Designing a nanobody against UPF0248 protein DRJ20_00725

How can a binder cover aromatic and aliphatic side chains while also satisfying the backbone groups and charges scattered among them? That is the problem posed by this site on UPF0248 protein DRJ20_00725, from the TACK group, where helices, strands and loops form a chemically mixed surface.

Target sequence: MSRIREILNRIFWHPNEDPRNYEIVFIHRGAPNDLKVIPAWCVVKVNPGSFEYSLGGENARIPFHRIVEIRDAKSGKVVWRSPKHGSTAIFKSA

Starting nanobody: EVQLVESGGGVVQPGGSLRLSCAASGFTFSDRNMYWYRQAAGIERELIASISRGDRTAYVDSVKGRFTISRDNSENTMYLQMNSLRAEDTGLYYCATNEGPGLGGDLVWGQGTLVTVSS

This is the structural model for those sequences.
């Protein structure tokens, strides 16, 4: 099981975790800075190598290799950061 | 097999209220995240509310403060209390869950219940 699958499973299944507390940042061509941030609670399916989300009528599947980081939604504290994408400056969206 | 049946839709005036129900069978209800989606004519279904197996709720901004999702694990039923209804809330409302526990498998849908908000 990949590290990302472990983290997502913990966020949704662990009794002390709340999906509302987390955000997922991933590469999204055409978005500001080519990055998109979604709340973790919008994730509706986790596959072996991708996740799927629903937000604002948008339904999409994102391969795990596009994920830049998973972080606390309020503080921005990083829970997981991609080794390949970690040099990109990432600012918490308003 | 996962089966979901929505009920409680109807015709209501703006500002009115409705309570939708989603009766579930064929799986361990208490282990599942549950979802409400709605679909206006000509538009893709949109997720509007979710409730985790730990009863953590989340809402899209357009319904926050007006809609309340809840679940009763003893009755295998999820609810959507809809208050302060507006014309733009008109649509077909579906409940959904994953085929398997957690976030595994495709979403499974009910047949939907129609909500019409008109003066």
């Amino acid at each position: 099981m990949s590290r990302i699958r472990e983290i997502l499973n913990r966020i949704f299944w662990h009794p002390n975790e709340d999906p509302r507390n987390y955000e997922i940042v991933f590469i999204h061509r055409g978005a500001p800075n080519d990055l998109k941030v979604i709340p973790a609670w919008c994730v509706v399916k986790v596959n072996p190598g991708s996740f799927e989300y629903s937000l604002g009528g948008e339904n999409a599947r994102i391969p795990f290799h596009r994920i830049v980081e998973i972080r606390d939604a309020k503080s921005g504290k990083v829970v997981w950061r991609s080794p390949k994408h970690g040099s990109t400056a990432i600012f918490k969206s308003a | 097999e996962v089966q979901l049946v929505e009920s409680g839709g109807g015709v209501v005036q703006p500002g009115g209220s409705l309570r939708l129900s989603c009766a579930a069978s064929g799986f361990t209800f208490s282990d599942r995240n549950m979802y409400w989606y709605r679909q206006a004519a000509g538009i893709e279904r949109e997720l509007i509310a979710s409730i985790s197996r730990g009863d953590r709720t989340a809402y899209v901004d357009s319904v926050k403060g007006r809609f309340t999702i809840s679940r009763d694990n003893s009755e295998n039923t999820m609810y959507l209390q809809m208050n302060s209804l507006r014309a733009e809330d008109t649509g077909l409302y579906y409940c959904a869950t994953n085929e398997g526990p957690g976030l595994g498998g495709d979403l499974v849908w009910g047949q939907g219940t129609l909500v019409t908000v008109s003066s």

All structures here are computational predictions, and all outcomes are calculated from their binding interfaces rather than measured. Residues are numbered sequentially along each chain, not by an antibody scheme. Each variant is made from, and compared with, the best design so far, called the parent sequence.

1. What does Y35R do in the binder's CDR1? Predicted affinity increases greatly. Arginine keeps the tyrosine's contact with target V44 and adds a hydrogen bond to the backbone of target V43. Elsewhere, binder D31 and N33 settle against target W13 and F12, respectively, and target S54 trades its hydrogen bond with binder Y37 for one with the binder's L47 backbone. The gain may therefore reflect a broader adjustment. Y35R enters the parent sequence.

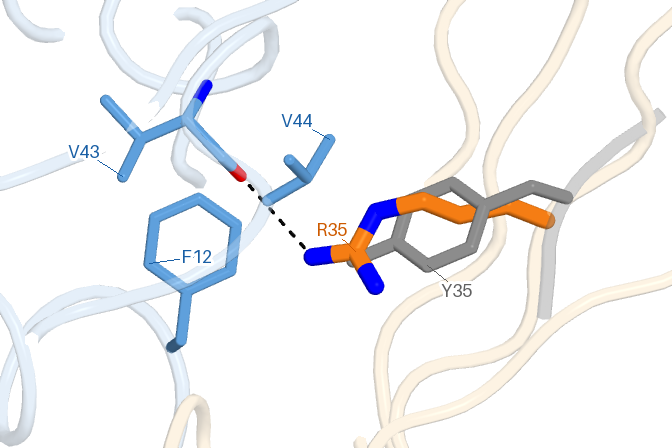
Y35R beside target F12, V43 and V44, with the old side chain gray, the new one orange and target residues blue. Only one of the repeated predictions is pictured each time, with dashes for its possible hydrogen bonds; some don't hold up in repeat predictions, and the text doesn't count them.

2. How does A58T in CDR2 fare? It is predicted to be strongly deleterious. Alanine nestles against target R20 and W41, whereas the threonine variant cannot be placed reliably on the target. A branched side chain may crowd this spot, though there are no dependable new contacts to inspect.

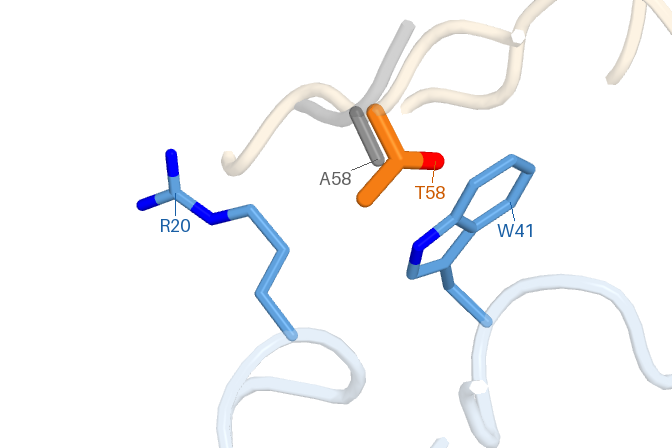
A58T with target R20 and W41.

3. What happens when S50D in CDR2 accompanies G104S in CDR3? The variant is predicted to bind worse. Aspartate makes fuller contact with target W41 than serine does, while position 104 still only grazes target V46. Binder L103 gains contact with target V43 and V44, but binder D31 and N33 lose their hold on target W13 and F12. Neither change can be blamed alone.

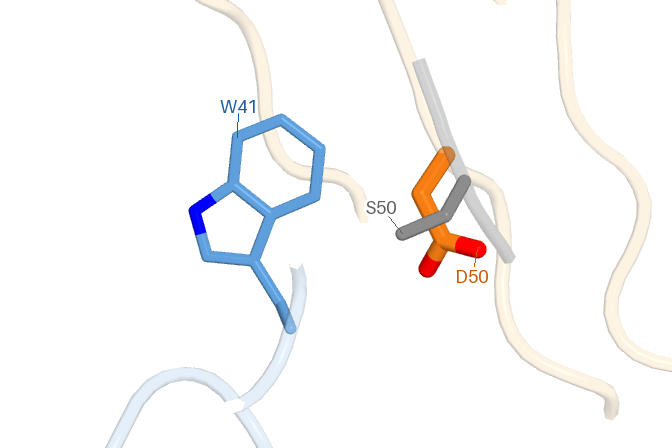
S50D next to target W41.

4. What about A58S in CDR2 with D106W in CDR3? Predicted affinity decreases sharply. In the parent sequence, A58 touches target R20 and W41, and D106 forms a salt bridge with target K45. No trustworthy bound arrangement emerges for the variant. Tryptophan cannot preserve the charge pairing, but the polar serine could also contribute.

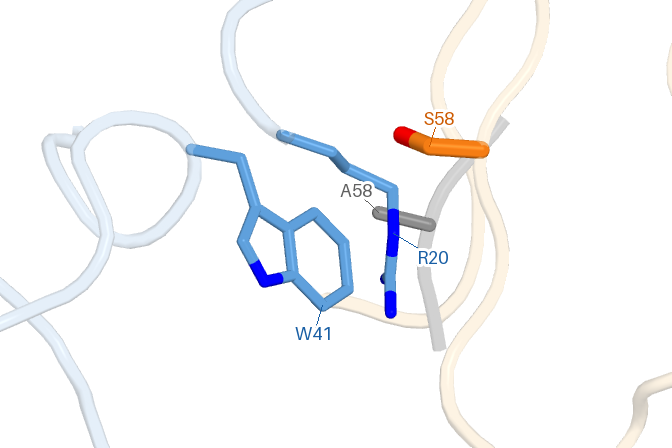
A58S alongside target R20 and W41.

5. How does the interface respond to S52Y in CDR2 plus G102N in CDR3? The modelled interface improves. Where serine has no consistent partner, tyrosine reaches target F12 and P19 and hydrogen-bonds to the backbone of target W41. Glycine only skims target W13, but asparagine rests against it and bonds to the backbone of target N9. Both plausibly help by combining surface coverage with a polar bond, even as binder R56 loses its salt bridge to target D18. Both are carried forward.

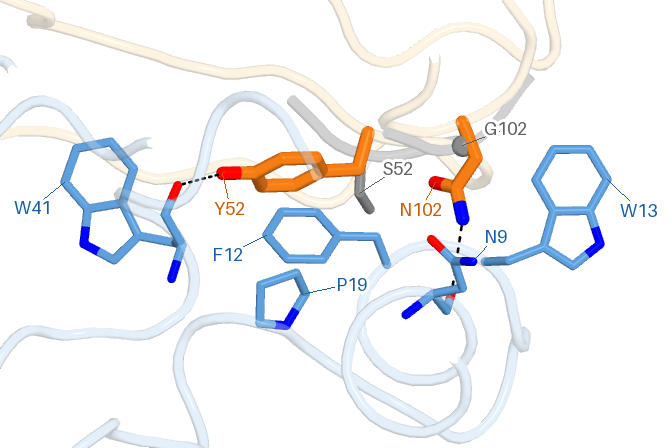
S52Y and G102N among target N9, F12, W13, P19 and W41.

6. What is the effect of N33H in CDR1? It is predicted to be neutral. Histidine lies against target F12, which asparagine now only brushes, but binder R56 loses its hydrogen bond to that residue's backbone. The gain and loss may cancel, and the parent sequence keeps N33.

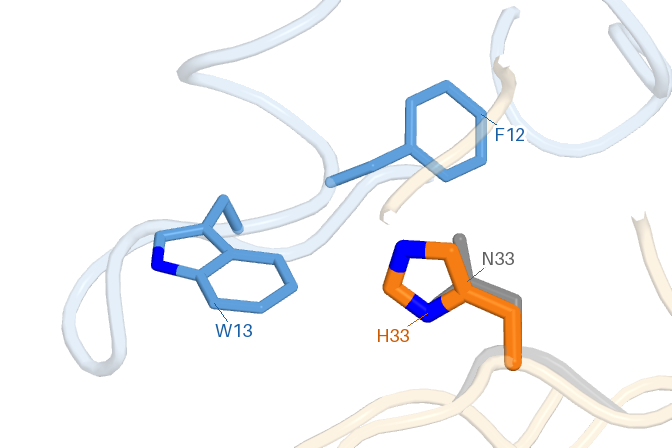
N33H near target F12 and W13.

7. What follows from pairing N102V with L107M in CDR3? This is expected to be a much weaker binder. Valine still contacts target W13, but its side chain cannot make asparagine's hydrogen bond to the target N9 backbone. Methionine hardly reaches target V44, where leucine sits snugly. Either loss could matter, and this variant does not separate them.

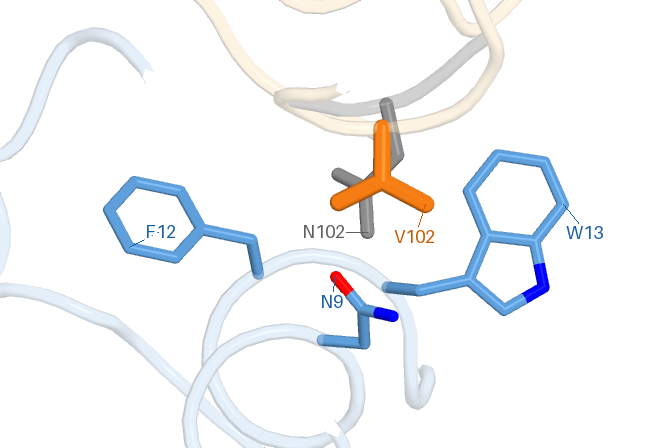
N102V with target N9, F12 and W13.

8. How does N33D in CDR1 compare with the parent sequence? The modelled interface deteriorates markedly. Like asparagine, aspartate makes only glancing contact with target F12, and it also skims target W13. Binder D31 loses contact with that tryptophan, while binder R35 and N102 lose bonds to the target backbone at W41 and N9. A negative charge beside aromatic rings, and near D31, may unsettle the surrounding loops.

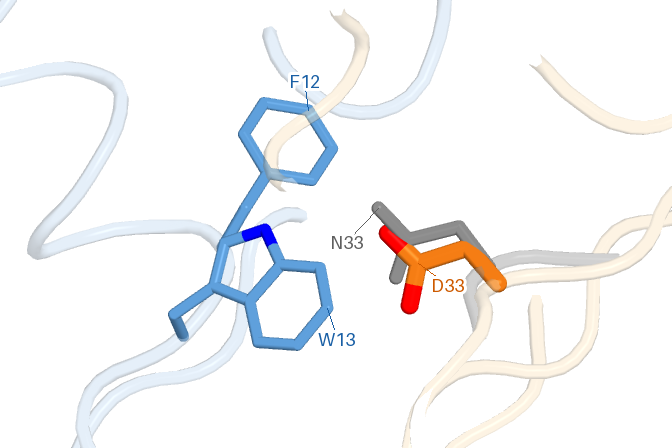
N33D beside target F12 and W13.

9. What if Y52T in CDR2 is combined with L103Q in CDR3? Predicted affinity is essentially unchanged. Threonine retains contact with target P19 but gives up target F12 and the bond to target W41. Glutamine preserves leucine's contacts with target F12 and V46, loses target K45 and adds a bond to the target V43 backbone. New polar contacts, including a restored salt bridge from binder R56 to target D18, may offset the losses. Neither change is kept.

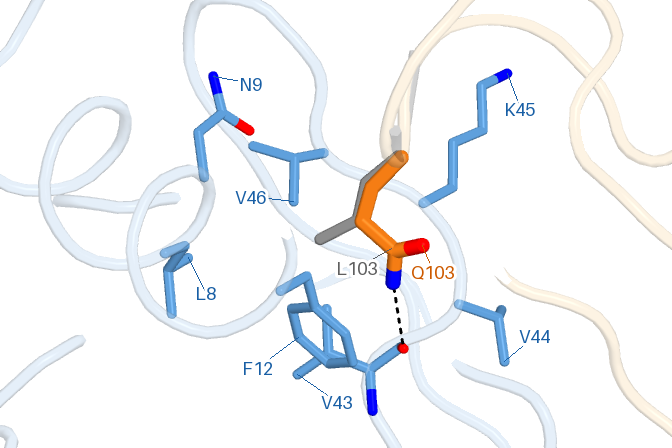
L103Q amid target residues including F12, V43, K45 and V46.

10. Where does N33W in CDR1 lead? The variant is predicted to bind about as well as the parent sequence. In place of asparagine's light touch, tryptophan spreads over target F12, W13 and P19 and bonds to the F12 backbone. However, binder D31 loses target W13 and binder Y52 shifts from target F12 to W13, so the large ring may mostly take over surface its neighbours already cover. N33 stays.

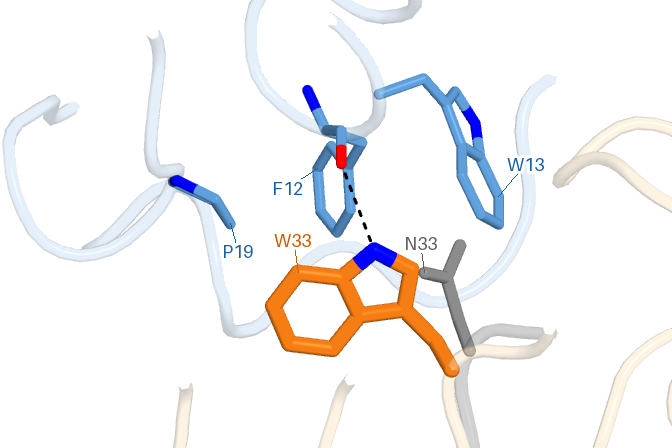
N33W with target F12, W13 and P19.

11. What comes of adding a methyl group to CDR3 through G105A? Predicted affinity decreases steeply. Both residues make only marginal contact with target K45, so direct contacts do not explain the result. Binder N102 loses its bond to target N9 while binder L103 gains one, suggesting a shift in a loop whose shape may depend on glycine.

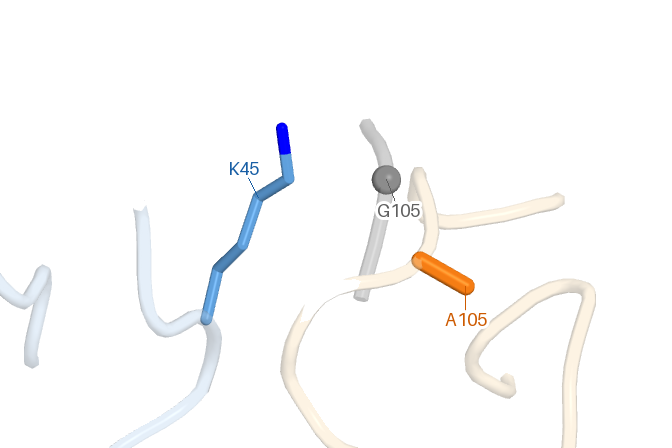
G105A near target K45.

12. How does D31I in CDR1 turn out? It is predicted to be deleterious. Aspartate leans against target W13, whereas isoleucine finds no lasting partner, and binder R56 loses its bond to target F12. Greater hydrophobicity apparently offers little unless the side chain actually meets the target.

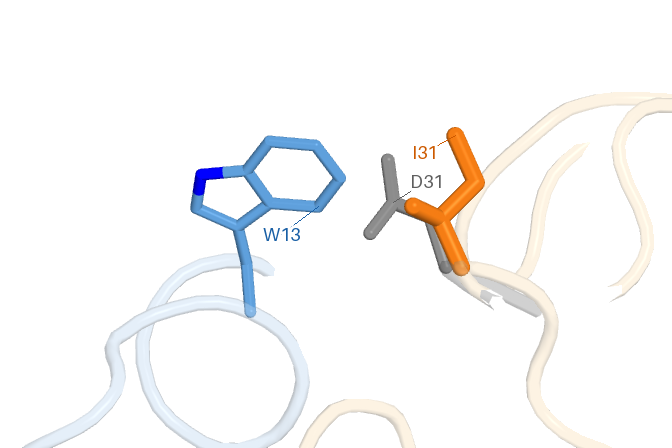
D31I and target W13.

13. What does R53H in CDR2 bring? A weaker binder is expected. Arginine lies along target W13 and hydrogen-bonds to its backbone, while histidine touches target P15 instead. Binder D31 also loses contact with target W13. The shorter side chain probably cannot reproduce arginine's combination of reach and hydrogen bonding.

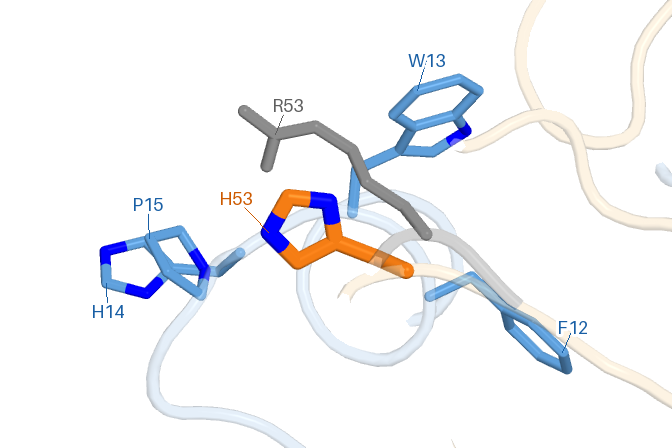
R53H beside target F12, W13, H14 and P15.

14. And A58I in CDR2? This variant is predicted to bind far worse. Isoleucine contacts target R20 and W41 just as alanine does, but that tryptophan loses its backbone bond with binder R35 and its contact with binder S50. Together with A58T, this suggests that extra bulk here disturbs the surrounding fit.

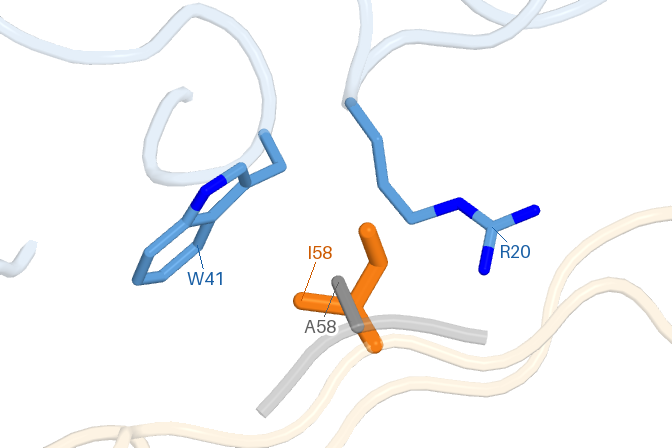
A58I next to target R20 and W41.

15. What happens when R56E reverses a charge in CDR2? The modelled interface deteriorates substantially. Arginine bonds to the target backbone at F12 and E17 and rests against target D18. Glutamate forfeits those bonds and brings its negative charge close to that aspartate, which probably repels it. Binder Y52 also loses its bond to target W41.

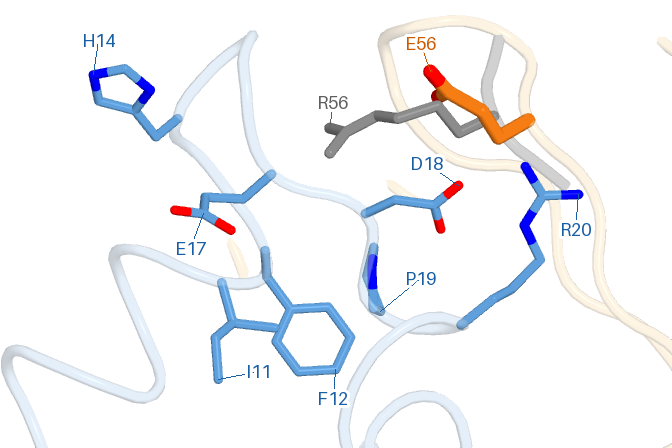
R56E among target residues including F12, H14, E17 and D18.

16. What does R35Y, a return to the starting residue in CDR1, do now? It is predicted to be beneficial. Tyrosine keeps contact with target V44 but gives up arginine's bonds to the target backbone at W41 and V43, while binder R56 gains contact with target P15. These contacts do not readily explain the gain. Since S52Y and G102N have arrived after the first variant, the preference at position 35 appears to depend on one or both. R35Y is kept.

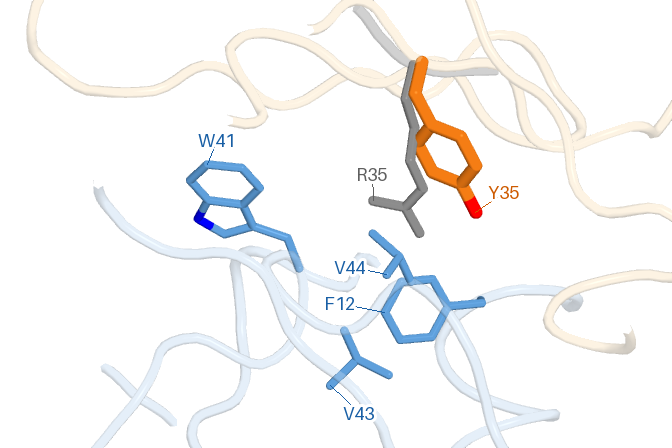
R35Y with target F12, W41, V43 and V44.

The best design overall is variant 16. It differs from the start only by S52Y and G102N, has a confidently modelled interface and is predicted to bind far better than the starting nanobody.

Final sequence: EVQLVESGGGVVQPGGSLRLSCAASGFTFSDRNMYWYRQAAGIERELIASIYRGDRTAYVDSVKGRFTISRDNSENTMYLQMNSLRAEDTGLYYCATNEGPNLGGDLVWGQGTLVTVSS

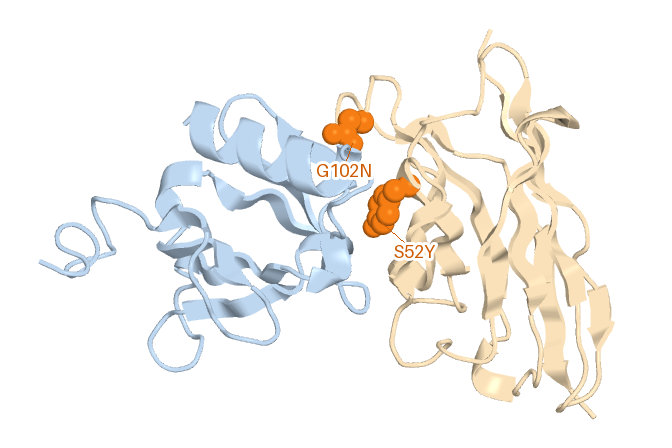
The final complex, with the target pale blue, the binder pale orange and the side chains that differ from the start, Y52 and N102, as orange spheres.

So what does this target want from a binder? Around target F12 and W13, the predictions favor side chains that cover the rings while hydrogen-bonding to nearby backbone, as binder Y52, R53 and N102 do. Beside the acidic target loop containing E17 and D18, they favor a long, positive hydrogen-bond donor at binder position 56. Against target R20 and W41, they favor a small alanine at binder position 58.

Along the target strand from V44 to V46, binder Y35, L103 and L107 supply nonpolar contact, N98 and L103 bond to the backbone, and D106 pairs with target K45. Binder framework residues E44, L47 and V60 extend the interface. Of these positions, only 35 is varied alone, and its preference depends on context.

The predictions argue against negative charge at binder positions 33 and 56, branched side chains at 31 and 58, histidine at 53 and alanine in place of G105. Larger rings at position 33 are tolerated without predicted gain, so any new contact is best weighed against what its neighbours lose.